The target is a protein tyrosine phosphatase from Shewanella.

Target sequence: MKKRILFLCVGNSARSQLAEALLKHQAQDLFEVFSAGTEPEPIDERTLYVLQKNNLDTSELRSKSVNEFSGQSFDFVISLCEKSTQECQSFPLADKIIAWDYPDPRIESGTRGFEQTFRELNERIKMFVLVQSKDLND

Starting nanobody, numbered sequentially along the chain rather than by an antibody scheme: EVQLVESGGGLVQAGGSLGLSCSASGLTVSTSSTGWYRQAPGKQREFVARIFREGYTLYADTVKGRFTISRDNAKNTVYLQMNSLKPEDTAVYYCSSEDEESPAYWGQGTLVTVSS

Predicted structure:
Amino acid sequence: MKKRILFLCVGNSARSQLAEALLKHQAQDLFEVFSAGTEPEPIDERTLYVLQKNNLDTSELRSKSVNEFSGQSFDFVISLCEKSTQECQSFPLADKIIAWDYPDPRIESGTRGFEQTFRELNERIKMFVLVQSKDLND
Amino acid sequence: EVQLVESGGGLVQAGGSLGLSCSASGLTVSTSSTGWYRQAPGKQREFVARIFREGYTLYADTVKGRFTISRDNAKNTVYLQMNSLKPEDTAVYYCSSEDEESPAYWGQGTLVTVSS
């Protein structure tokens, strides 16, 4: 049975969308992957730009409220910013809550911040998948 | 001083076409990322289309297949060709341009009205 992963940030417009797309791309056979925001905002077009330039699927991405997942359980809730980390401490249906705090890439103009966040998340997600794959092989 | 001047707005019947222009001065569109946004009365400003520095184009789902963004580097101008217009396309259309070293600049907007 696939583990359920929720990526969380405030807007669900950048960091958590990048993380959802990356984990789906790397290991959708191991995980059911979701993302949400505590104060959802439209997906930033630079998020779509970076994902599409790296040949990741964006066709099903949408900005979602964490309230859409009310009553659902997750194996991991992974918070991507300090504000959502504080708020996810009250998310009682998660087996594990992890903080992977990243700066908001939207505060910088252009695509540079989004490209950097994409690269950093891609590497961290690779390590997460590796660790979870070793657990399955044991 | 950077200026972005939109033109081409007006009244058009549903199903019709309209071309918008964004003329830039004080910045170079060939090294910038330029986009179109729109705001209808009582609604938030929304993304329409963007042409990135390297020429990649991105569209909002609501306009894909109907709108085309392009640029003419010799004229330092970005265009939005709008086809198959609908009443819900009625809005003030804004041009916005930026590069990685400066904040985004905005035009004053041009009104597009699509009558049923």

Every structure and effect described here comes from a structure prediction model rather than a measurement, and real binding may differ.

We begin with two mutations in the nanobody's CDR2, F to Y at position 52 and E to L at position 54, and the pair is computed to be unfavorable. In the parent sequence, F52 rests against the target's Y49 and T111. E54 touches that same tyrosine, hydrogen bonds to it and forms a salt bridge with the target's K53. Leucine can make neither polar bond, which may be the cost, but the variant has no reliable pose and this step cannot separate the mutations.

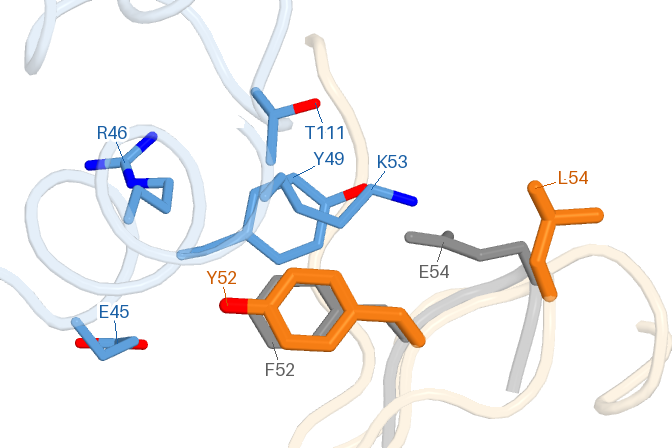
F to Y at 52 and E to L at 54, laid onto the parent's pose near Y49, K53 and T111, with old side chains in gray, new ones in orange and target residues in blue. Dashes in these pictures mark polar contacts in a single prediction; a bond that most other predictions lack is treated as absent in the text.

Next come Y to A at position 56 in CDR2 and P to I at position 103 in CDR3. This variant is predicted to bind more weakly. The binder's Y56 lies against the target's Y49 and hydrogen bonds to its Q52, whereas P103 only grazes the target's S109. The model cannot place the variant with confidence. Alanine probably leaves too little to cover Y49, though removing a proline could also loosen CDR3.

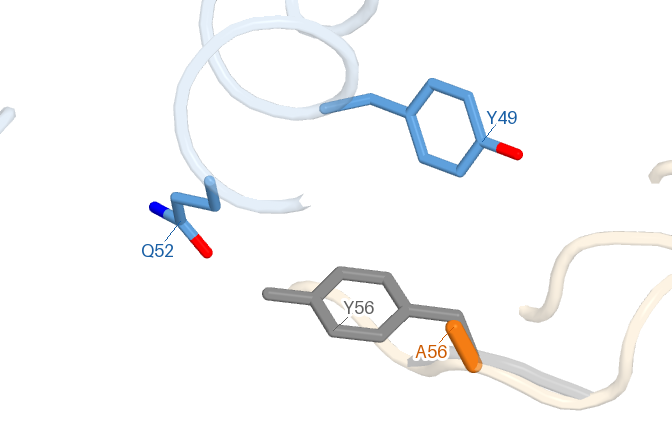
Y to A at 56, overlaid on the parent's pose beside the target's Y49 and Q52.

With F to W at position 52 and E to L at position 98 in CDR3, the computed effect is strongly unfavorable. Tryptophan brings a larger ring to the spot where F52 meets the target's Y49 and T111. Leucine cannot make the hydrogen bond from E98 to the backbone of the target's G110. No dependable pose emerges, and either mutation could be responsible.

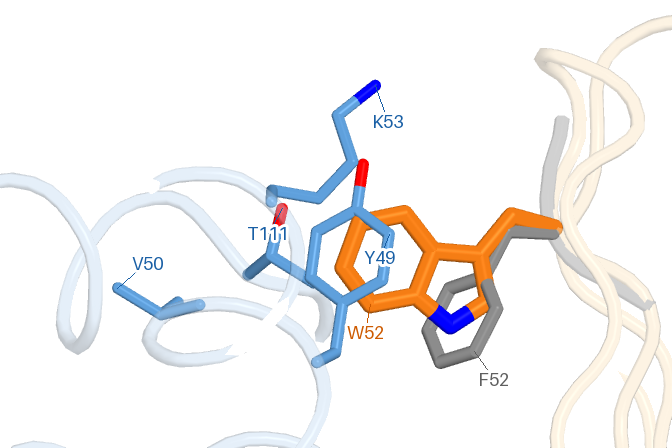
F to W at 52, set on the parent's pose among the target's Y49, V50, K53 and T111.

The same positions now take F to I at 52 and E to P at 98, and the nanobody is predicted to bind much more weakly. Isoleucine is hydrophobic but offers no flat face to the target's Y49. Proline gives up the bond to the target's G110 and constrains the CDR3 backbone. Both explanations are inferences, since the variant's placement is uncertain.

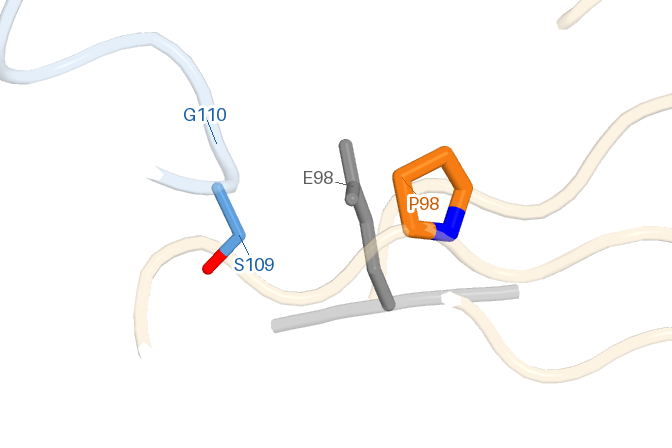
E to P at 98, superimposed on the parent's pose near the target's S109 and G110.

Our next step combines L to F at position 58 in CDR2 with S to N at position 102 in CDR3. It is computed to be unfavorable. The parent's L58 sits against E45 and L48 on a target helix, while the backbone of S102 hydrogen bonds to S109 on a target loop. Both replacements are bulkier and might crowd their neighbors, but there is no trustworthy pose to check.

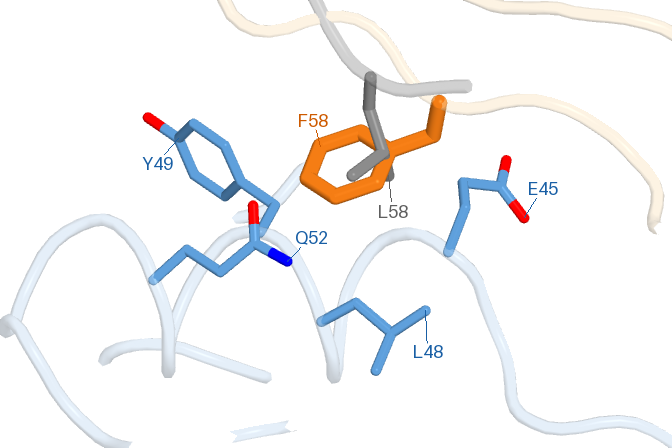
L to F at 58, with the target's E45, L48, Y49 and Q52.

For F to M at position 52 with L to N at position 58, the prediction is much weaker binding. A flexible chain replaces the ring against the target's Y49, and a polar amide replaces the leucine against its L48. The model finds no convincing arrangement, plausibly because the hydrophobic surface facing this helix is disrupted.

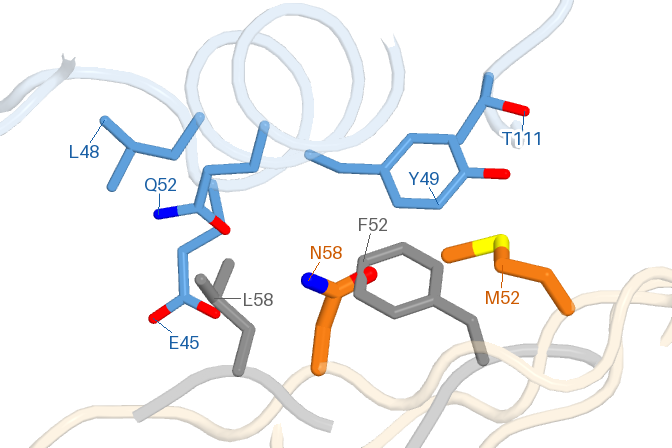
F to M at 52 and L to N at 58, with the target's E45, L48, Y49, Q52 and T111.

Now we take E to D at position 54 and Y to I at position 56. The variant is predicted to bind more tightly and becomes the parent sequence. The shorter D54 keeps the contact and hydrogen bond with the target's Y49, as well as the salt bridge to its K53. I56 gives up the tyrosine's bond to the target's Q52 but lies against both Y49 and K53, and the backbone of the binder's T57 now bonds to Q52 instead. The smaller side chains may let CDR2 settle more snugly, although neither can be credited alone.

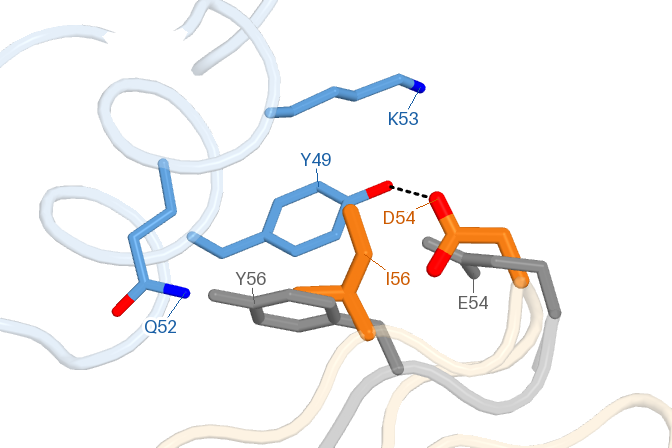
E to D at 54 and Y to I at 56, with the target's Y49, Q52 and K53.

Turning to CDR3, E to M at position 100 is computed to be strongly unfavorable. In the current parent, E100 touches the target's G110 and R112, hydrogen bonds to the backbone of its T111, and uses its own backbone to bond to S109. Methionine has similar length but no carboxylate, and the variant has no reliable pose. Reach alone seems insufficient beside this polar loop.

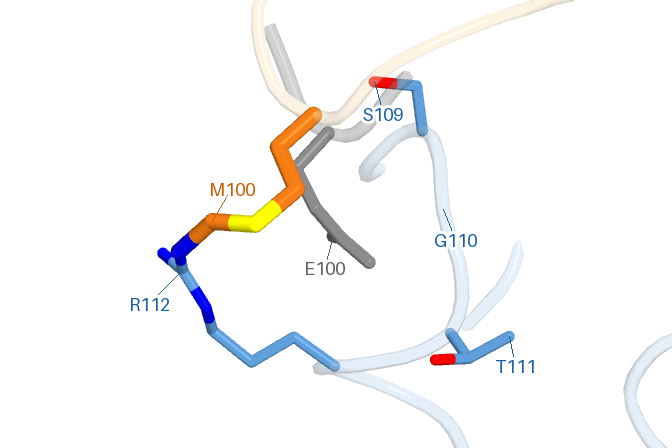
E to M at 100, with the target's loop from S109 to R112.

E to K, also at position 100, gives a design predicted to bind far more weakly, again with uncertain placement. Lysine puts a positive charge near the target's R112, where repulsion is possible. Since neutral methionine also fares badly, the simpler inference is that the loss of glutamate itself matters.

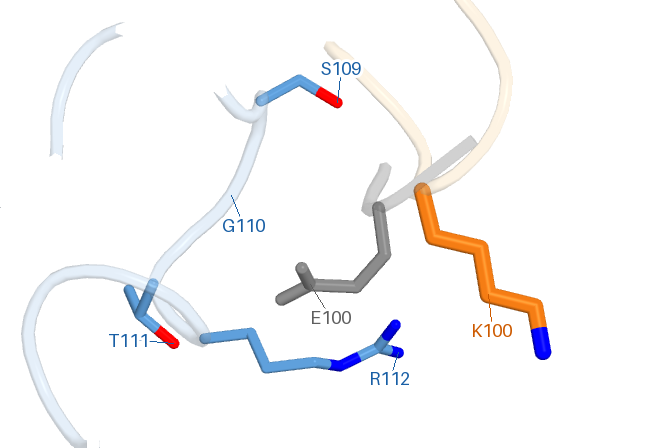
E to K at 100, beside the target's S109, G110, T111 and R112.

Back in CDR2, D to L at position 54 is computed to be highly unfavorable. Leucine could still touch the ring of the target's Y49, but it cannot hydrogen bond to the hydroxyl or pair with the target's K53. The model no longer settles on a pose. Because this mutation comes alone, it is good evidence that the position prefers a polar, acidic group.

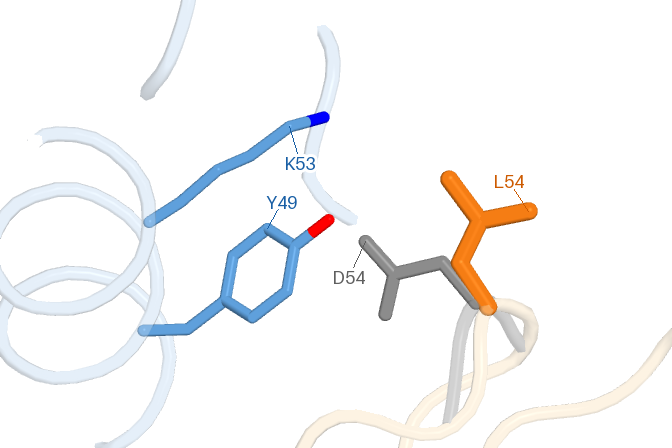
D to L at 54, laid onto the parent's pose next to the target's Y49 and K53.

Two CDR3 mutations follow, E to T at position 98 and S to G at position 102. Together they are computed to be favorable, and both are carried forward. In the parent, E98 by now only brushes the target's G110, and S102 only brushes its S109. Afterward, T98 touches and hydrogen bonds to S109, and the backbone of G102 bonds to it too, while the binder's T57 loses its bond to the target's Q52. A short hydroxyl side chain and a flexible glycine may help CDR3 fit the target loop, but their shares cannot be separated.

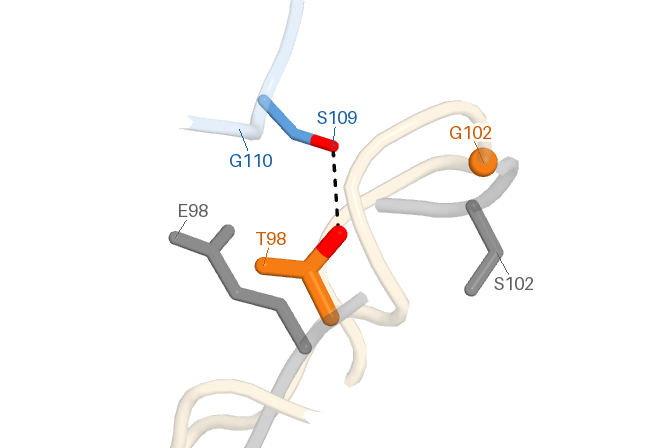
E to T at 98 and S to G at 102, with the target's S109 and G110.

With F to L at position 52 and T to S at position 57, much weaker binding is predicted. The parent's T57 hardly meets the target's Q52, while F52 lies against its Y49 and T111. Losing the ring therefore looks the likelier cause, though the variant has no dependable pose and serine could also affect the shape of CDR2.

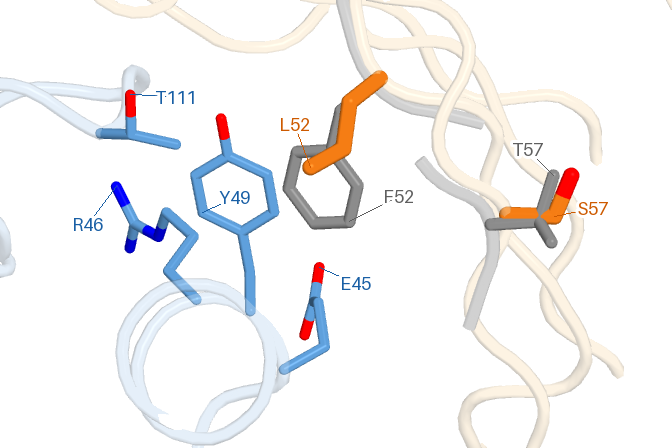
F to L at 52 and T to S at 57, overlaid on the parent's pose near the target's E45, R46, Y49 and T111.

L to V at position 58 is predicted to make the nanobody bind much more tightly, giving a new parent sequence. Leucine touches the target's E45, L48 and Y49, and valine keeps L48 and Y49. Elsewhere, the binder's F52 gains contact with the target's R46, and the T57 backbone regains its bond to Q52. Meanwhile D54 loses its salt bridge to K53, and T98 lets go of S109. The contacts alone do not explain so large a gain, but a smaller hydrophobic residue may let CDR2 seat better on the helix.

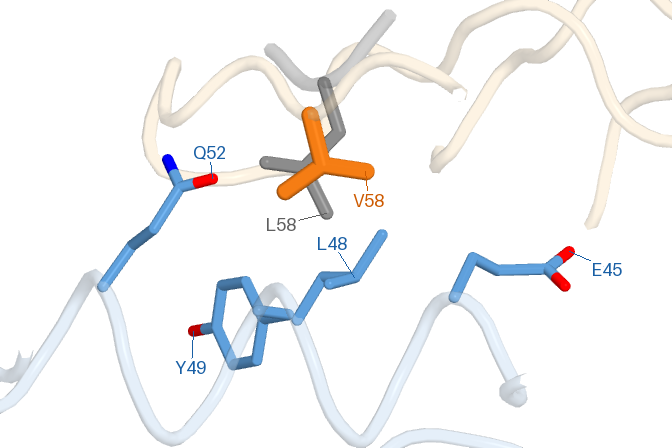
L to V at 58, with the target's E45, L48, Y49 and Q52.

We then pair F to L at position 52 with E to Y at position 100, a combination computed to be very unfavorable. The parent's F52 now reaches the target's E45, R46, Y49 and T111, and leucine probably covers that patch less well. E100 touches the target's G110 and bonds through its backbone to S109, and tyrosine brings a bulky neutral ring there. Without a reliable pose, neither can be singled out.

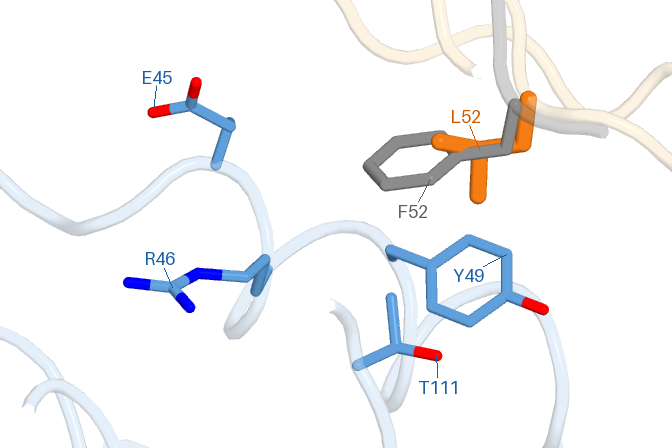
F to L at 52, set on the parent's pose among the target's E45, R46, Y49 and T111.

On its own, F to Y at position 52 is predicted to weaken binding. The tyrosine still lies against the target's Y49 and T111 but loses E45 and R46, and the binder's E100 slips away from the target's G110. Only a hydroxyl has been added, which suggests a site closely fitted to phenylalanine.

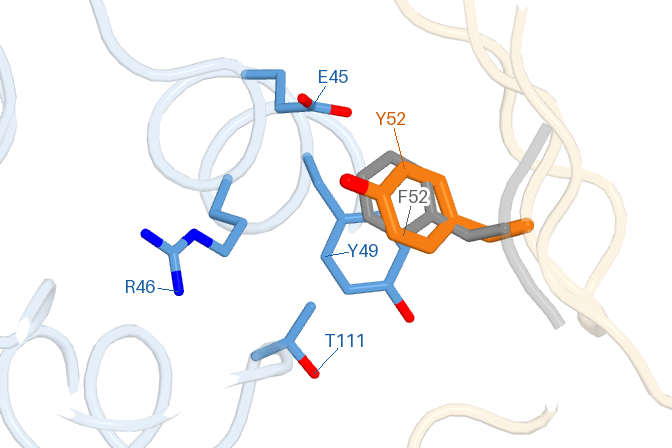
F to Y at 52, with the target's E45, R46, Y49 and T111.

F to N at position 52, together with Y to V at position 59 in CDR2, is computed to be strongly unfavorable. The parent's Y59 only skims the target's L48, whereas a small polar asparagine gives up the whole ring of F52. That is the more obvious suspect, but the pose is uncertain and Y59 may also support the nanobody's fold.

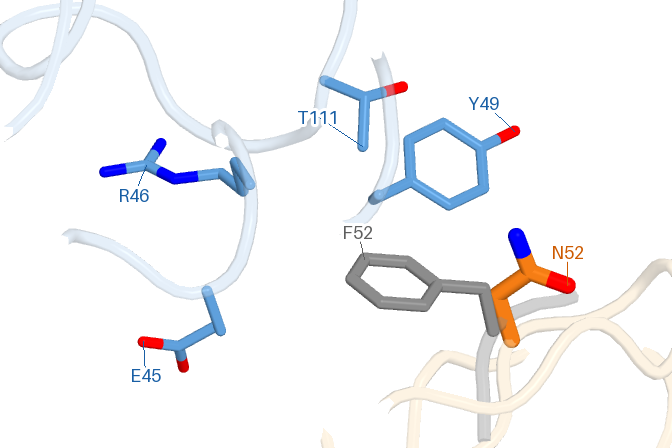
F to N at 52, superimposed on the parent's pose near the target's E45, R46, Y49 and T111.

After R to L at position 50 in CDR2, the design is predicted to bind far more weakly. R50 forms a salt bridge with the target's E45, which is also met by the binder's framework residues Y37 and F47. Leucine presumably leaves that partly enclosed acid without a counter-charge, and the model cannot place the variant confidently.

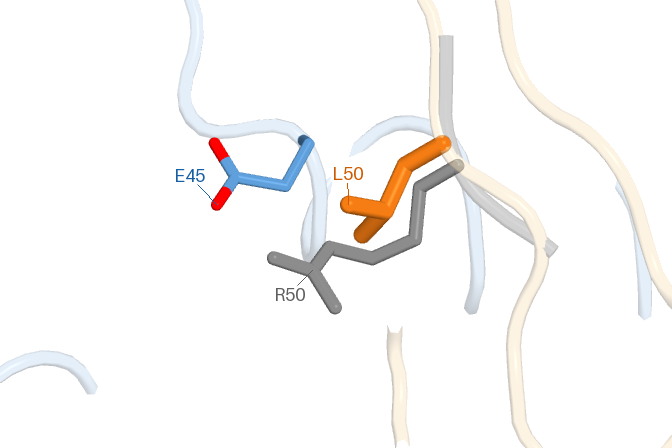
R to L at 50, beside the target's E45.

E to Q at position 101 in CDR3 is computed to be about neutral, and the parent sequence is kept. The glutamate only grazes the target's S109, and glutamine makes no consistent contact. This charge seems to contribute little.

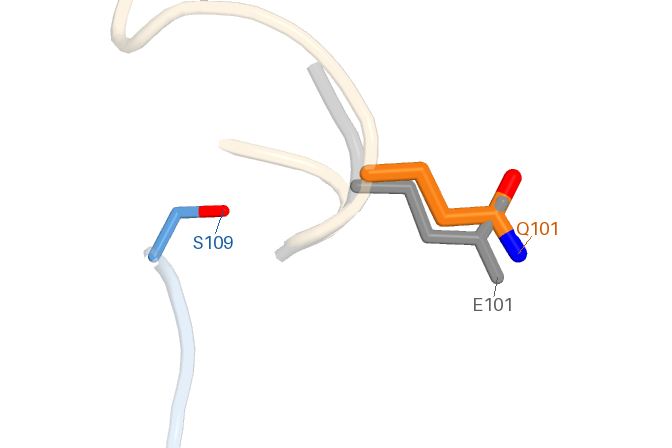
E to Q at 101, beside the target's S109.

The best design therefore carries E to D at 54, Y to I at 56, L to V at 58, E to T at 98 and S to G at 102. It has a confidently modelled interface and is predicted to bind much more tightly than the starting nanobody.

Final sequence: EVQLVESGGGLVQAGGSLGLSCSASGLTVSTSSTGWYRQAPGKQREFVARIFRDGITVYADTVKGRFTISRDNAKNTVYLQMNSLKPEDTAVYYCSSTDEEGPAYWGQGTLVTVSS

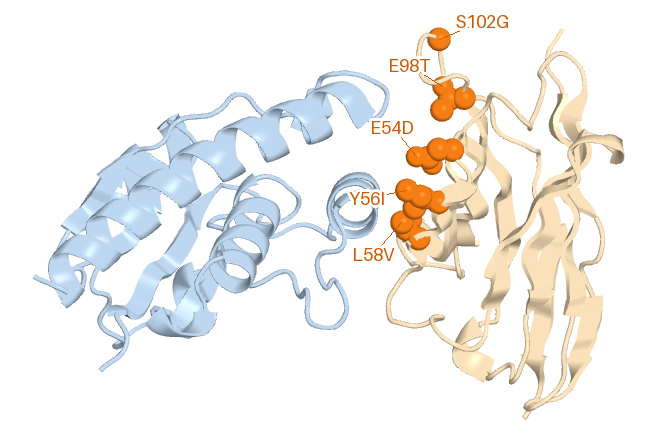
The whole final complex, with the target in pale blue, the binder in pale orange and side chains that differ from the start as orange spheres.

What does this target want? The predictions favor a binder that fits closely along the target helix from E45 to K53. The target's E45 calls for a positive partner, supplied by the binder's R50, with a hydrogen bond from Y37 and contact from F47. Around the target's Y49, they favor phenylalanine at binder position 52, an acidic hydrogen bond acceptor at 54, and compact hydrophobic residues such as isoleucine at 56 and valine at 58. The backbone at 57 can then bond to the target's Q52.

Against the target loop at S109 and G110, the predictions favor glutamate at binder position 100. Threonine at 98 and glycine at 102 are favorable as a pair, though neither is a main contact in the final model, and 101 tolerates glutamine. The changes to avoid are leucine in place of the charges at 50 or 54, and methionine or lysine at 100. Replacing F52 is also best avoided, as every variant that does so is computed to be unfavorable, although only tyrosine is tested alone.